# Fitting a nanobody to a Streptomyces TraR/DksA regulator

An arginine lies on a strand of this target, with glutamates nearby and, in the starting design, another arginine facing it from the binder. The target is a TraR/DksA family transcriptional regulator from Streptomyces, and the binder is a nanobody. Every structure and binding effect here comes from computation, not measurement.

Target sequence: MTAASSRTTTFDQQIPDCLSVVGPGWHPLLMRLHDQLLALASDYRIEQLTPRLGGLRIYVADRFDDDGEFDGTWADTAGRLAEAVELEAEKTCETCGSPGRARFHGDQHRTWIKTLCDECKAAGPQSPPGVDAP

Starting nanobody: QVQLVESGGGSVQAGGSLRLSCAASGYTDSIEDTAWFRQAPGKGDERVAVIITRDGRTNYADSVKGRFTISQDNAKNTVYLQMNSLKPEDTALYYCASLLSYPSGDDTINWGQGTQVTVSS

The two are predicted to dock like this:
Amino acid sequence: MTAASSRTTTFDQQIPDCLSVVGPGWHPLLMRLHDQLLALASDYRIEQLTPRLGGLRIYVADRFDDDGEFDGTWADTAGRLAEAVELEAEKTCETCGSPGRARFHGDQHRTWIKTLCDECKAAGPQSPPGVDAP
Amino acid sequence: QVQLVESGGGSVQAGGSLRLSCAASGYTDSIEDTAWFRQAPGKGDERVAVIITRDGRTNYADSVKGRFTISQDNAKNTVYLQMNSLKPEDTALYYCASLLSYPSGDDTINWGQGTQVTVSS
Repeated sequence: MTAASSRTTTFDQQIPDCLSVVGPGWHPLLMRLHDQLLALASDYRIEQLTPRLGGLRIYVADRFDDDGEFDGTWADTAGRLAEAVELEAEKTCETCGSPGRARFHGDQHRTWIKTLCDECKAAGPQSPPGVDAP
Repeated sequence: QVQLVESGGGSVQAGGSLRLSCAASGYTDSIEDTAWFRQAPGKGDERVAVIITRDGRTNYADSVKGRFTISQDNAKNTVYLQMNSLKPEDTALYYCASLLSYPSGDDTINWGQGTQVTVSS
């Protein structure tokens, strides 16, 4: 039985295998994208899934037909679905899933941008100098 | 050490335009994914625009969509924010936040001190 090893290759990842790269508040929107992509192609792959500047960047791998021709319909459809999820993530707290907005996050040595609700922002490290000051 | 420097702020009448610049000082580092933020008195930070270096995709806050344009000049290692049809509610300290190089830019960003934009009625 080799099911687990066949799902862990560098270029054979689907969204459930990528969830650890983001906070749990974004898992539901990513699982919805997974269901949508599965319905279109049961063997779809993610090329890149990365949090960036408080948002989420999703690149779905291109597909080619049996003749080796680029599948433009797949690329357009998968890209549109991924972009919709990226836009939703920009308004969703990465930690808890409540409505959120981009915030500075970190301490005096390291600063990140994360999309957080007020409660999750308040529980984390203090903001960079000058961004929350009156 | 790499620094981001914003410039191009100033005072303008409503309906006017300004172009902000965000430049990195390090020769060997490339400016990558960049966002413009603004902070107005009594309000929290708002991300107004973002550009993704890999494919040039942009996103805008609803409050500025259609009026602001973010762009990048790779030859000058600079990101711009063109602000048209300015309104008094656009008055804020504007600053950029950027990922500069892959080794230095994992979860950590670099940001500048900001440039003030004031829009009079």

Numbering runs sequentially along each chain, not by an antibody scheme. Mutations always refer to the nanobody, and each trial is compared with the current lead, initially the starting design.

## CDR2 and the target's charged strands

With R54K/R57I, the nanobody is far less likely to bind, by the model. Its Arg54 originally forms a salt bridge with target Glu47, hydrogen-bonds to Gln48 and rests against Tyr59. Its Arg57 pairs with target Glu86, despite lying close to the target's own Arg57. Lysine keeps the charge with fewer hydrogen-bond donors, while isoleucine gives up both. The variant has no reliable placement, and either mutation could be responsible.

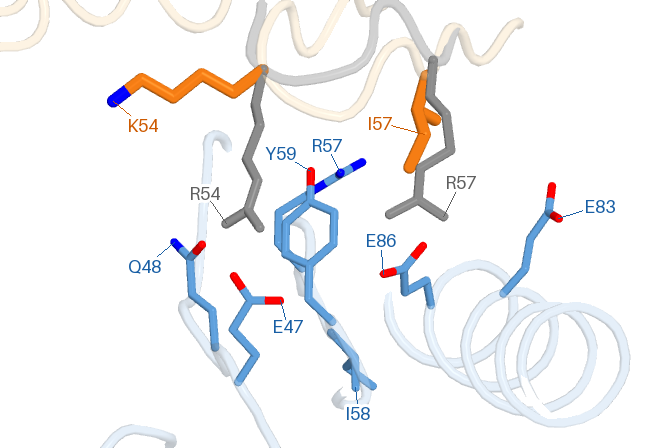
R54K/R57I laid onto the earlier pose near target Glu47, Gln48, Arg57 and Glu86, with old side chains gray, new ones orange and target residues blue. Each close-up shows one of several predicted models, with close polar atoms joined by dashes; the description keeps to bonds found in a majority of the models.

V50I/L99I leaves predicted binding essentially unchanged. Ile50 presses on target Leu53, which valine only grazes, and Ile99 adds Leu53 to its existing contact with Arg52. The framework also picks up target Arg110. These extra contacts bring no clear advantage, and the starting design stays.

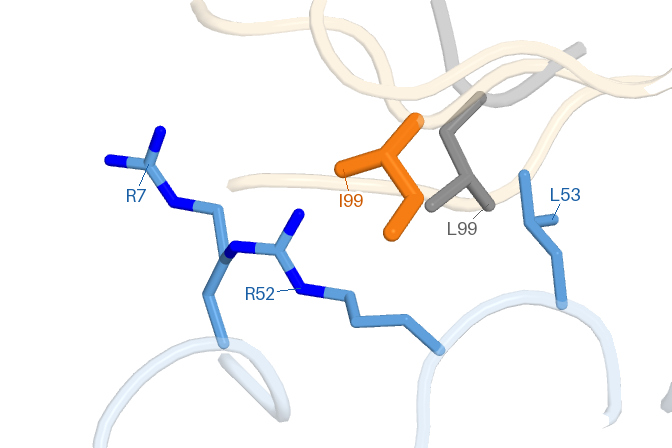
L99I beside target Arg52 and Leu53.

D55P/N59L is expected to hurt badly. The binder's Asp55 had a salt bridge to target Arg57 and a hydrogen bond to Tyr59, while its Asn59 hydrogen-bonded to target Glu90. Neither new side chain can make those bonds, and proline may also distort the loop. No dependable pose emerges.

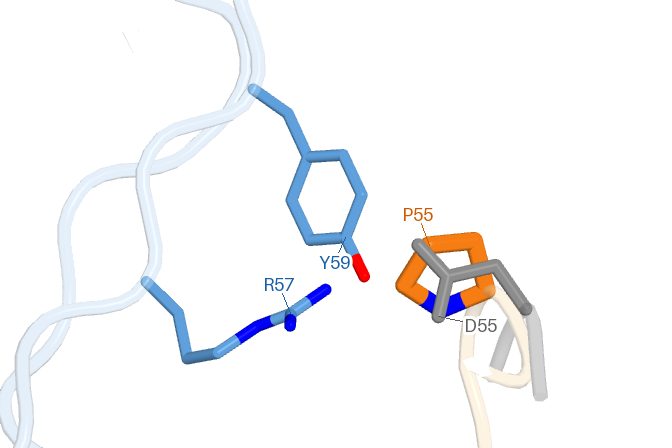
D55P laid onto the earlier pose, beside target Arg57 and Tyr59.

R57E on its own sharply reduces predicted binding. On paper, it turns repulsion from target Arg57 into attraction. But it also replaces the partner of target Glu86 with a like charge, which may be why the model finds no convincing arrangement.

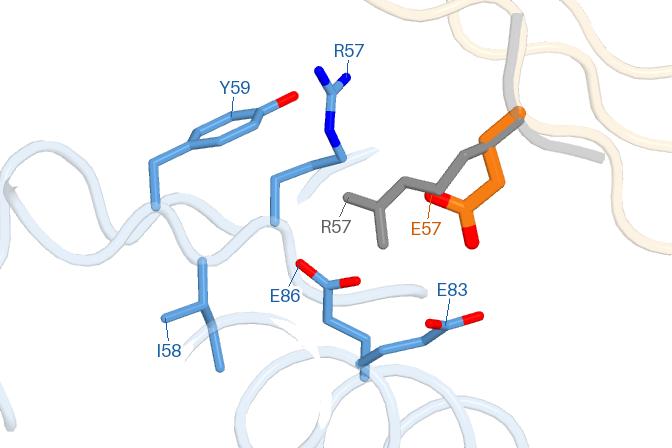
R57E among target Arg57, Glu83 and Glu86.

Predicted binding holds about level with D55S. The short, neutral serine keeps none of the aspartate's contacts with target Arg57 and Tyr59, so these appear dispensable. That points to the proline or the loss of Asn59 as the likelier problem in D55P/N59L. Asp55 is retained.

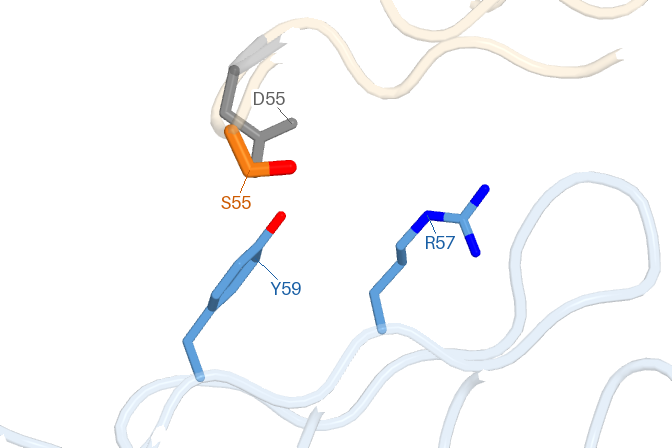
D55S next to target Arg57 and Tyr59.

The R57Y variant is predicted to bind more tightly and becomes the current lead. Tyrosine still lies against target Arg57, now without the like charge, although the Glu86 salt bridge is gone. The pose shifts, and the binder's Val50 settles onto target Leu53. A neutral aromatic ring plausibly suits this spot because it offers arginine a flat surface while repelling neither charge.

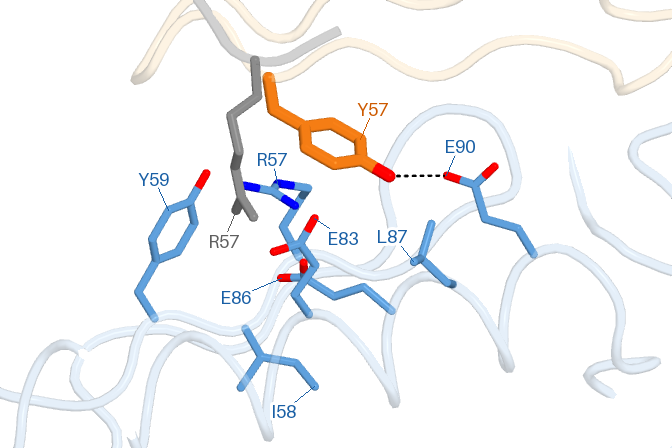
R57Y with target Arg57, Glu86, Leu87 and Glu90.

## Around target Arg52 and the CDR3 loop

D33E/D107Q is predicted to destabilize the complex. In the current lead, both aspartates form salt bridges with target Arg52. The longer Glu33 keeps its bridge and reaches the backbone of Leu53, but neutral Gln107 only brushes the target. The binder moves, with Ile109 gaining contact with Leu53 and Val50 losing it. Either the missing charge or the displacement could explain the cost, and neither mutation is kept.

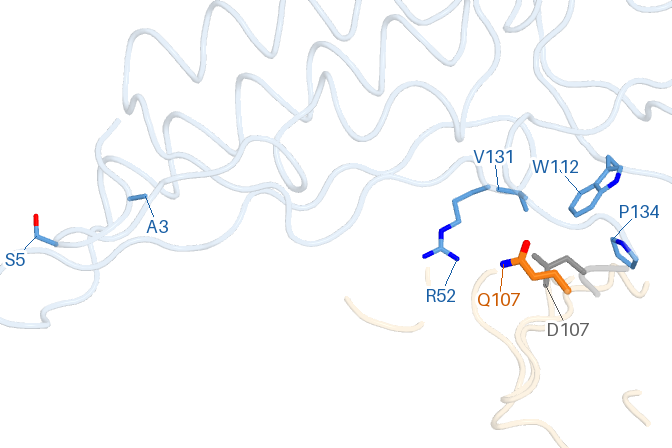
D107Q near target Arg52, Trp112 and Val131.

P103L/D106E makes no real difference to predicted binding. Binder position 103 has no lasting contact as either residue, and Glu106 loses the aspartate's faint touch on target Arg110. Although the binder's Ile109 picks up target Thr111, the current lead stands.

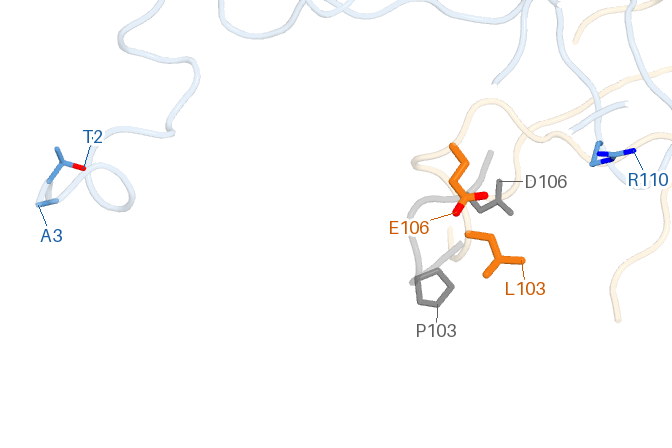
P103L/D106E with target Thr2, Ala3 and Arg110.

Predicted binding is improved by P103Y/G105S, and both mutations carry forward. Neither position touches the target consistently, before or after, so contacts do not explain the gain. Replacing a rigid proline and a flexible glycine might change the shapes CDR3 prefers.

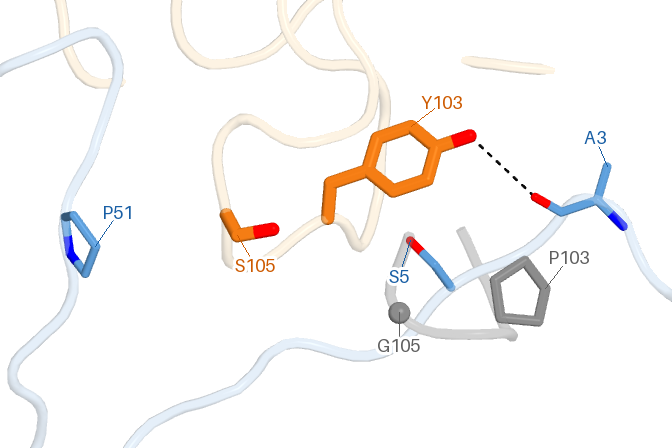
P103Y/G105S, with the old binder laid onto the new pose, near target Ala3, Ser5 and Pro51.

## The surface around target Arg57

Carrying I52T/Y57R, the nanobody is predicted to bind more weakly, so the current lead is unchanged. Thr52 trades isoleucine's packing on target Arg57 for a hydrogen bond. The restored arginine recovers the Glu86 salt bridge along with the like-charge encounter, and gives up a hydrogen bond that Tyr57 makes to target Glu90 in the current lead. Binder Val50, Asp55 and Asn59 lose contacts too, though others appear at target Arg52. This agrees with the earlier preference for tyrosine, but Thr52 may share the blame.

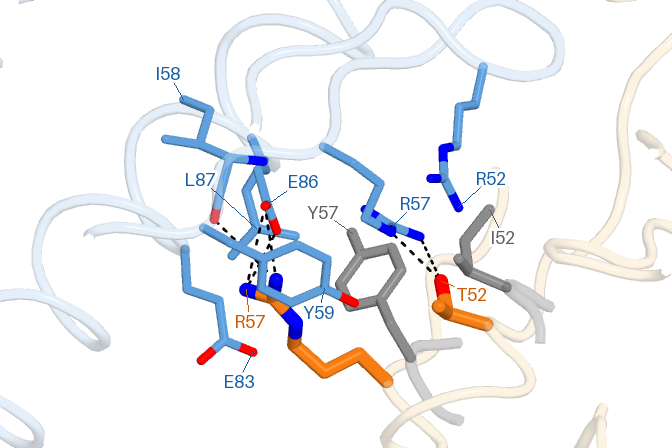
I52T/Y57R around target Arg57, Tyr59 and Glu86.

## CDR3 and its neighbours along the site

L99Q/L100P is predicted to stabilize the complex, making it the current lead. Leu99 had only skimmed target Arg52 and Leu53, and Leu100 had no stable contact. Gln99 now packs against both target residues and hydrogen-bonds to the backbone of Leu53, while the main chain at both 99 and 100 bonds to Arg52. In the shifted pose, the binder's Ile109 also meets target Ile113. Glutamine's amide can satisfy backbone groups as leucine cannot, and proline may steady the loop, but this trial cannot separate the two effects.

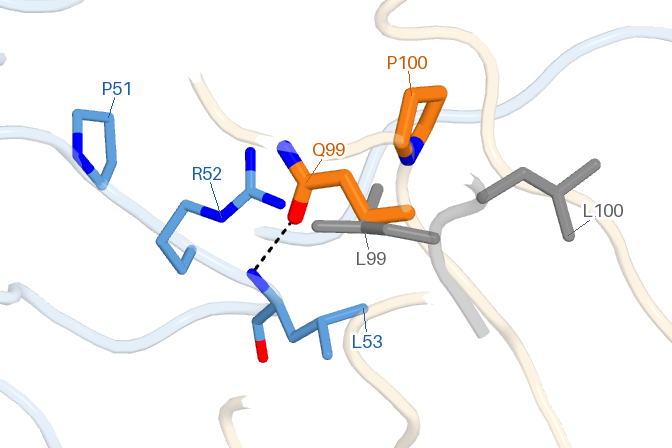
L99Q/L100P against target Pro51, Arg52 and Leu53.

By the model, R54G/Y102H makes binding much less likely, and it is discarded. Glycine removes the binder's Arg54 contacts with target Glu47, Gln48 and Tyr59, while His102 loses the tyrosine's packing on Gln48. As the pose changes, the binder's Gln99 leaves target Arg52 and its Asp45 leaves Phe104. Stripping two supports from one patch may unsettle the wider interface.

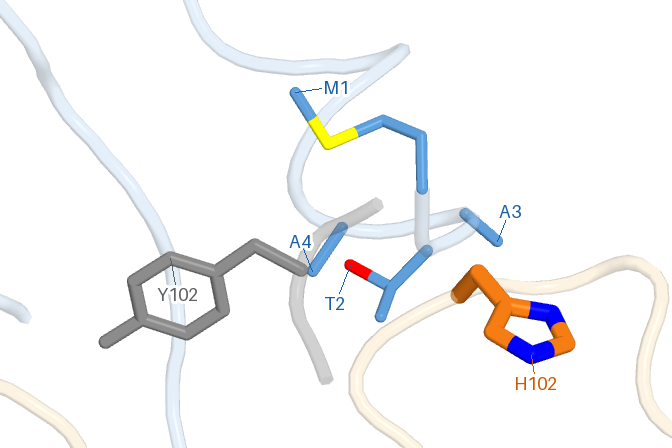
Y102H, with the old binder laid onto the new pose, near target Met1 to Ala4.

For P100L/I109A, predicted binding is about the same. Leu100 loses the main-chain bond to target Arg52. The smaller Ala109 still touches target Ile113 and exchanges packing on Thr111 for a backbone-to-backbone hydrogen bond. In a shifted pose, binder Tyr57 gains a bond to target Glu90 while Asp45 slips off Phe104. Neither Pro100 nor Ile109 looks essential, though opposing effects could be cancelling. Both stay in the current lead.

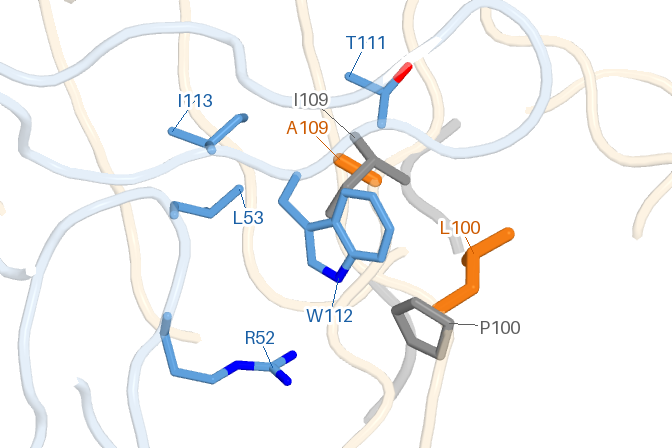
P100L/I109A with target Arg52, Thr111 and Ile113.

R54Y/D107Y reduces predicted binding and is not adopted. Tyr54 preserves packing on target Tyr59 but loses the Glu47 salt bridge and the Gln48 hydrogen bond. Tyr107 reaches target Arg7, whereas Asp107 has no persistent partner in the current lead. The lost polar contacts at 54 are the more evident explanation, although the pair is tested only together.

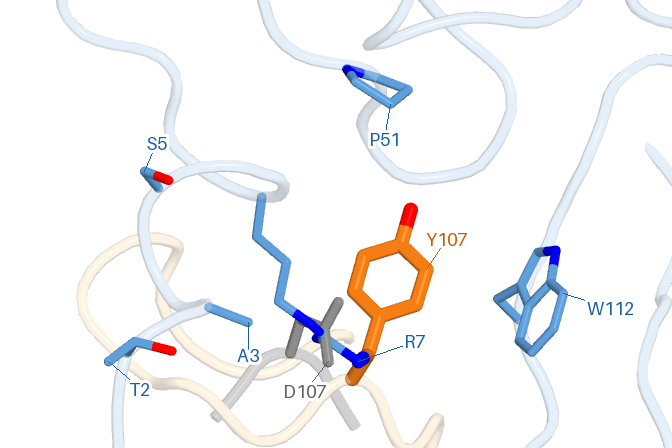
D107Y near target Arg7, Pro51 and Trp112.

A35Y is expected to hurt severely. The binder's Ala35, in CDR1, sits just within reach of target Leu53. With tyrosine there, the model cannot place the nanobody reliably, which suggests too little room for a large ring.

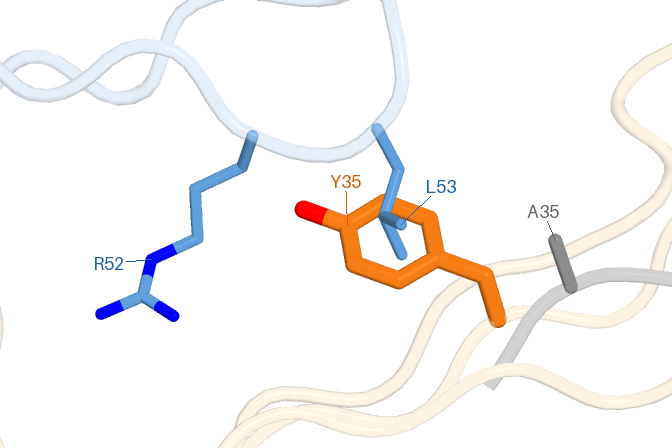
A35Y beside target Arg52 and Leu53.

## What this target wants

The best design overall carries R57Y/L99Q/L100P/P103Y/G105S. It is predicted to bind far more tightly than the starting nanobody, and its modelled interface is a confident one.

Final nanobody: QVQLVESGGGSVQAGGSLRLSCAASGYTDSIEDTAWFRQAPGKGDERVAVIITRDGYTNYADSVKGRFTISQDNAKNTVYLQMNSLKPEDTALYYCASQPSYYSSDDTINWGQGTQVTVSS

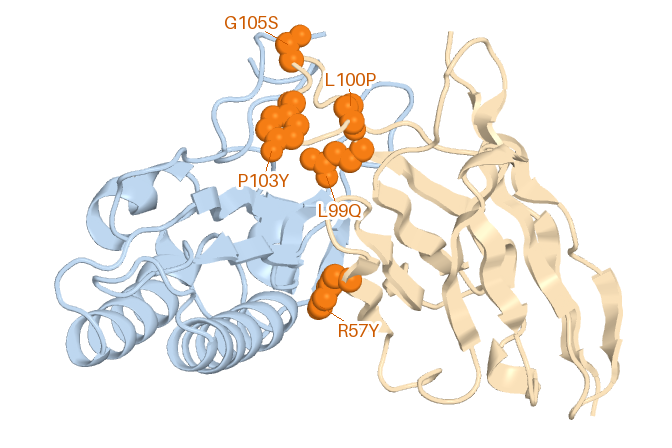
The whole final complex, with the target pale blue, the binder pale orange and side chains that differ from the start as orange spheres.

In CDR2, the predictions favor tyrosine at binder position 57, packed with Ile52 against target Arg57. Tyrosine is the only gain traced to a single mutation. They also favor keeping Arg54 for target Glu47, Gln48 and Tyr59: every variant replacing it fares worse, though each has a second mutation. Asn59 supplies a hydrogen bond to target Glu90, while position 55 tolerates serine.

Around target Arg52 and Leu53, the favored arrangement is an acidic Asp33, a small Ala35 and a polar Gln99 able to reach the backbone, accompanied by Pro100. Further along CDR3, Tyr102 covers target Gln48, and Tyr103 with Ser105 appears to help indirectly.

The framework carries the rest, although no trial tests these positions. Binder Arg47 pairs with target Glu90, Asp45 bonds to Arg101, and the aromatic Phe37, Tyr95 and Trp111 cover the patch formed by target Phe104, Thr111 and Ile113.

The predictions argue against glutamate at binder position 57, a bulky ring at 35, and proline at 55 combined with leucine at 59. They also caution against judging a mutation by added contacts alone, since several variants gain some without any expected improvement in binding.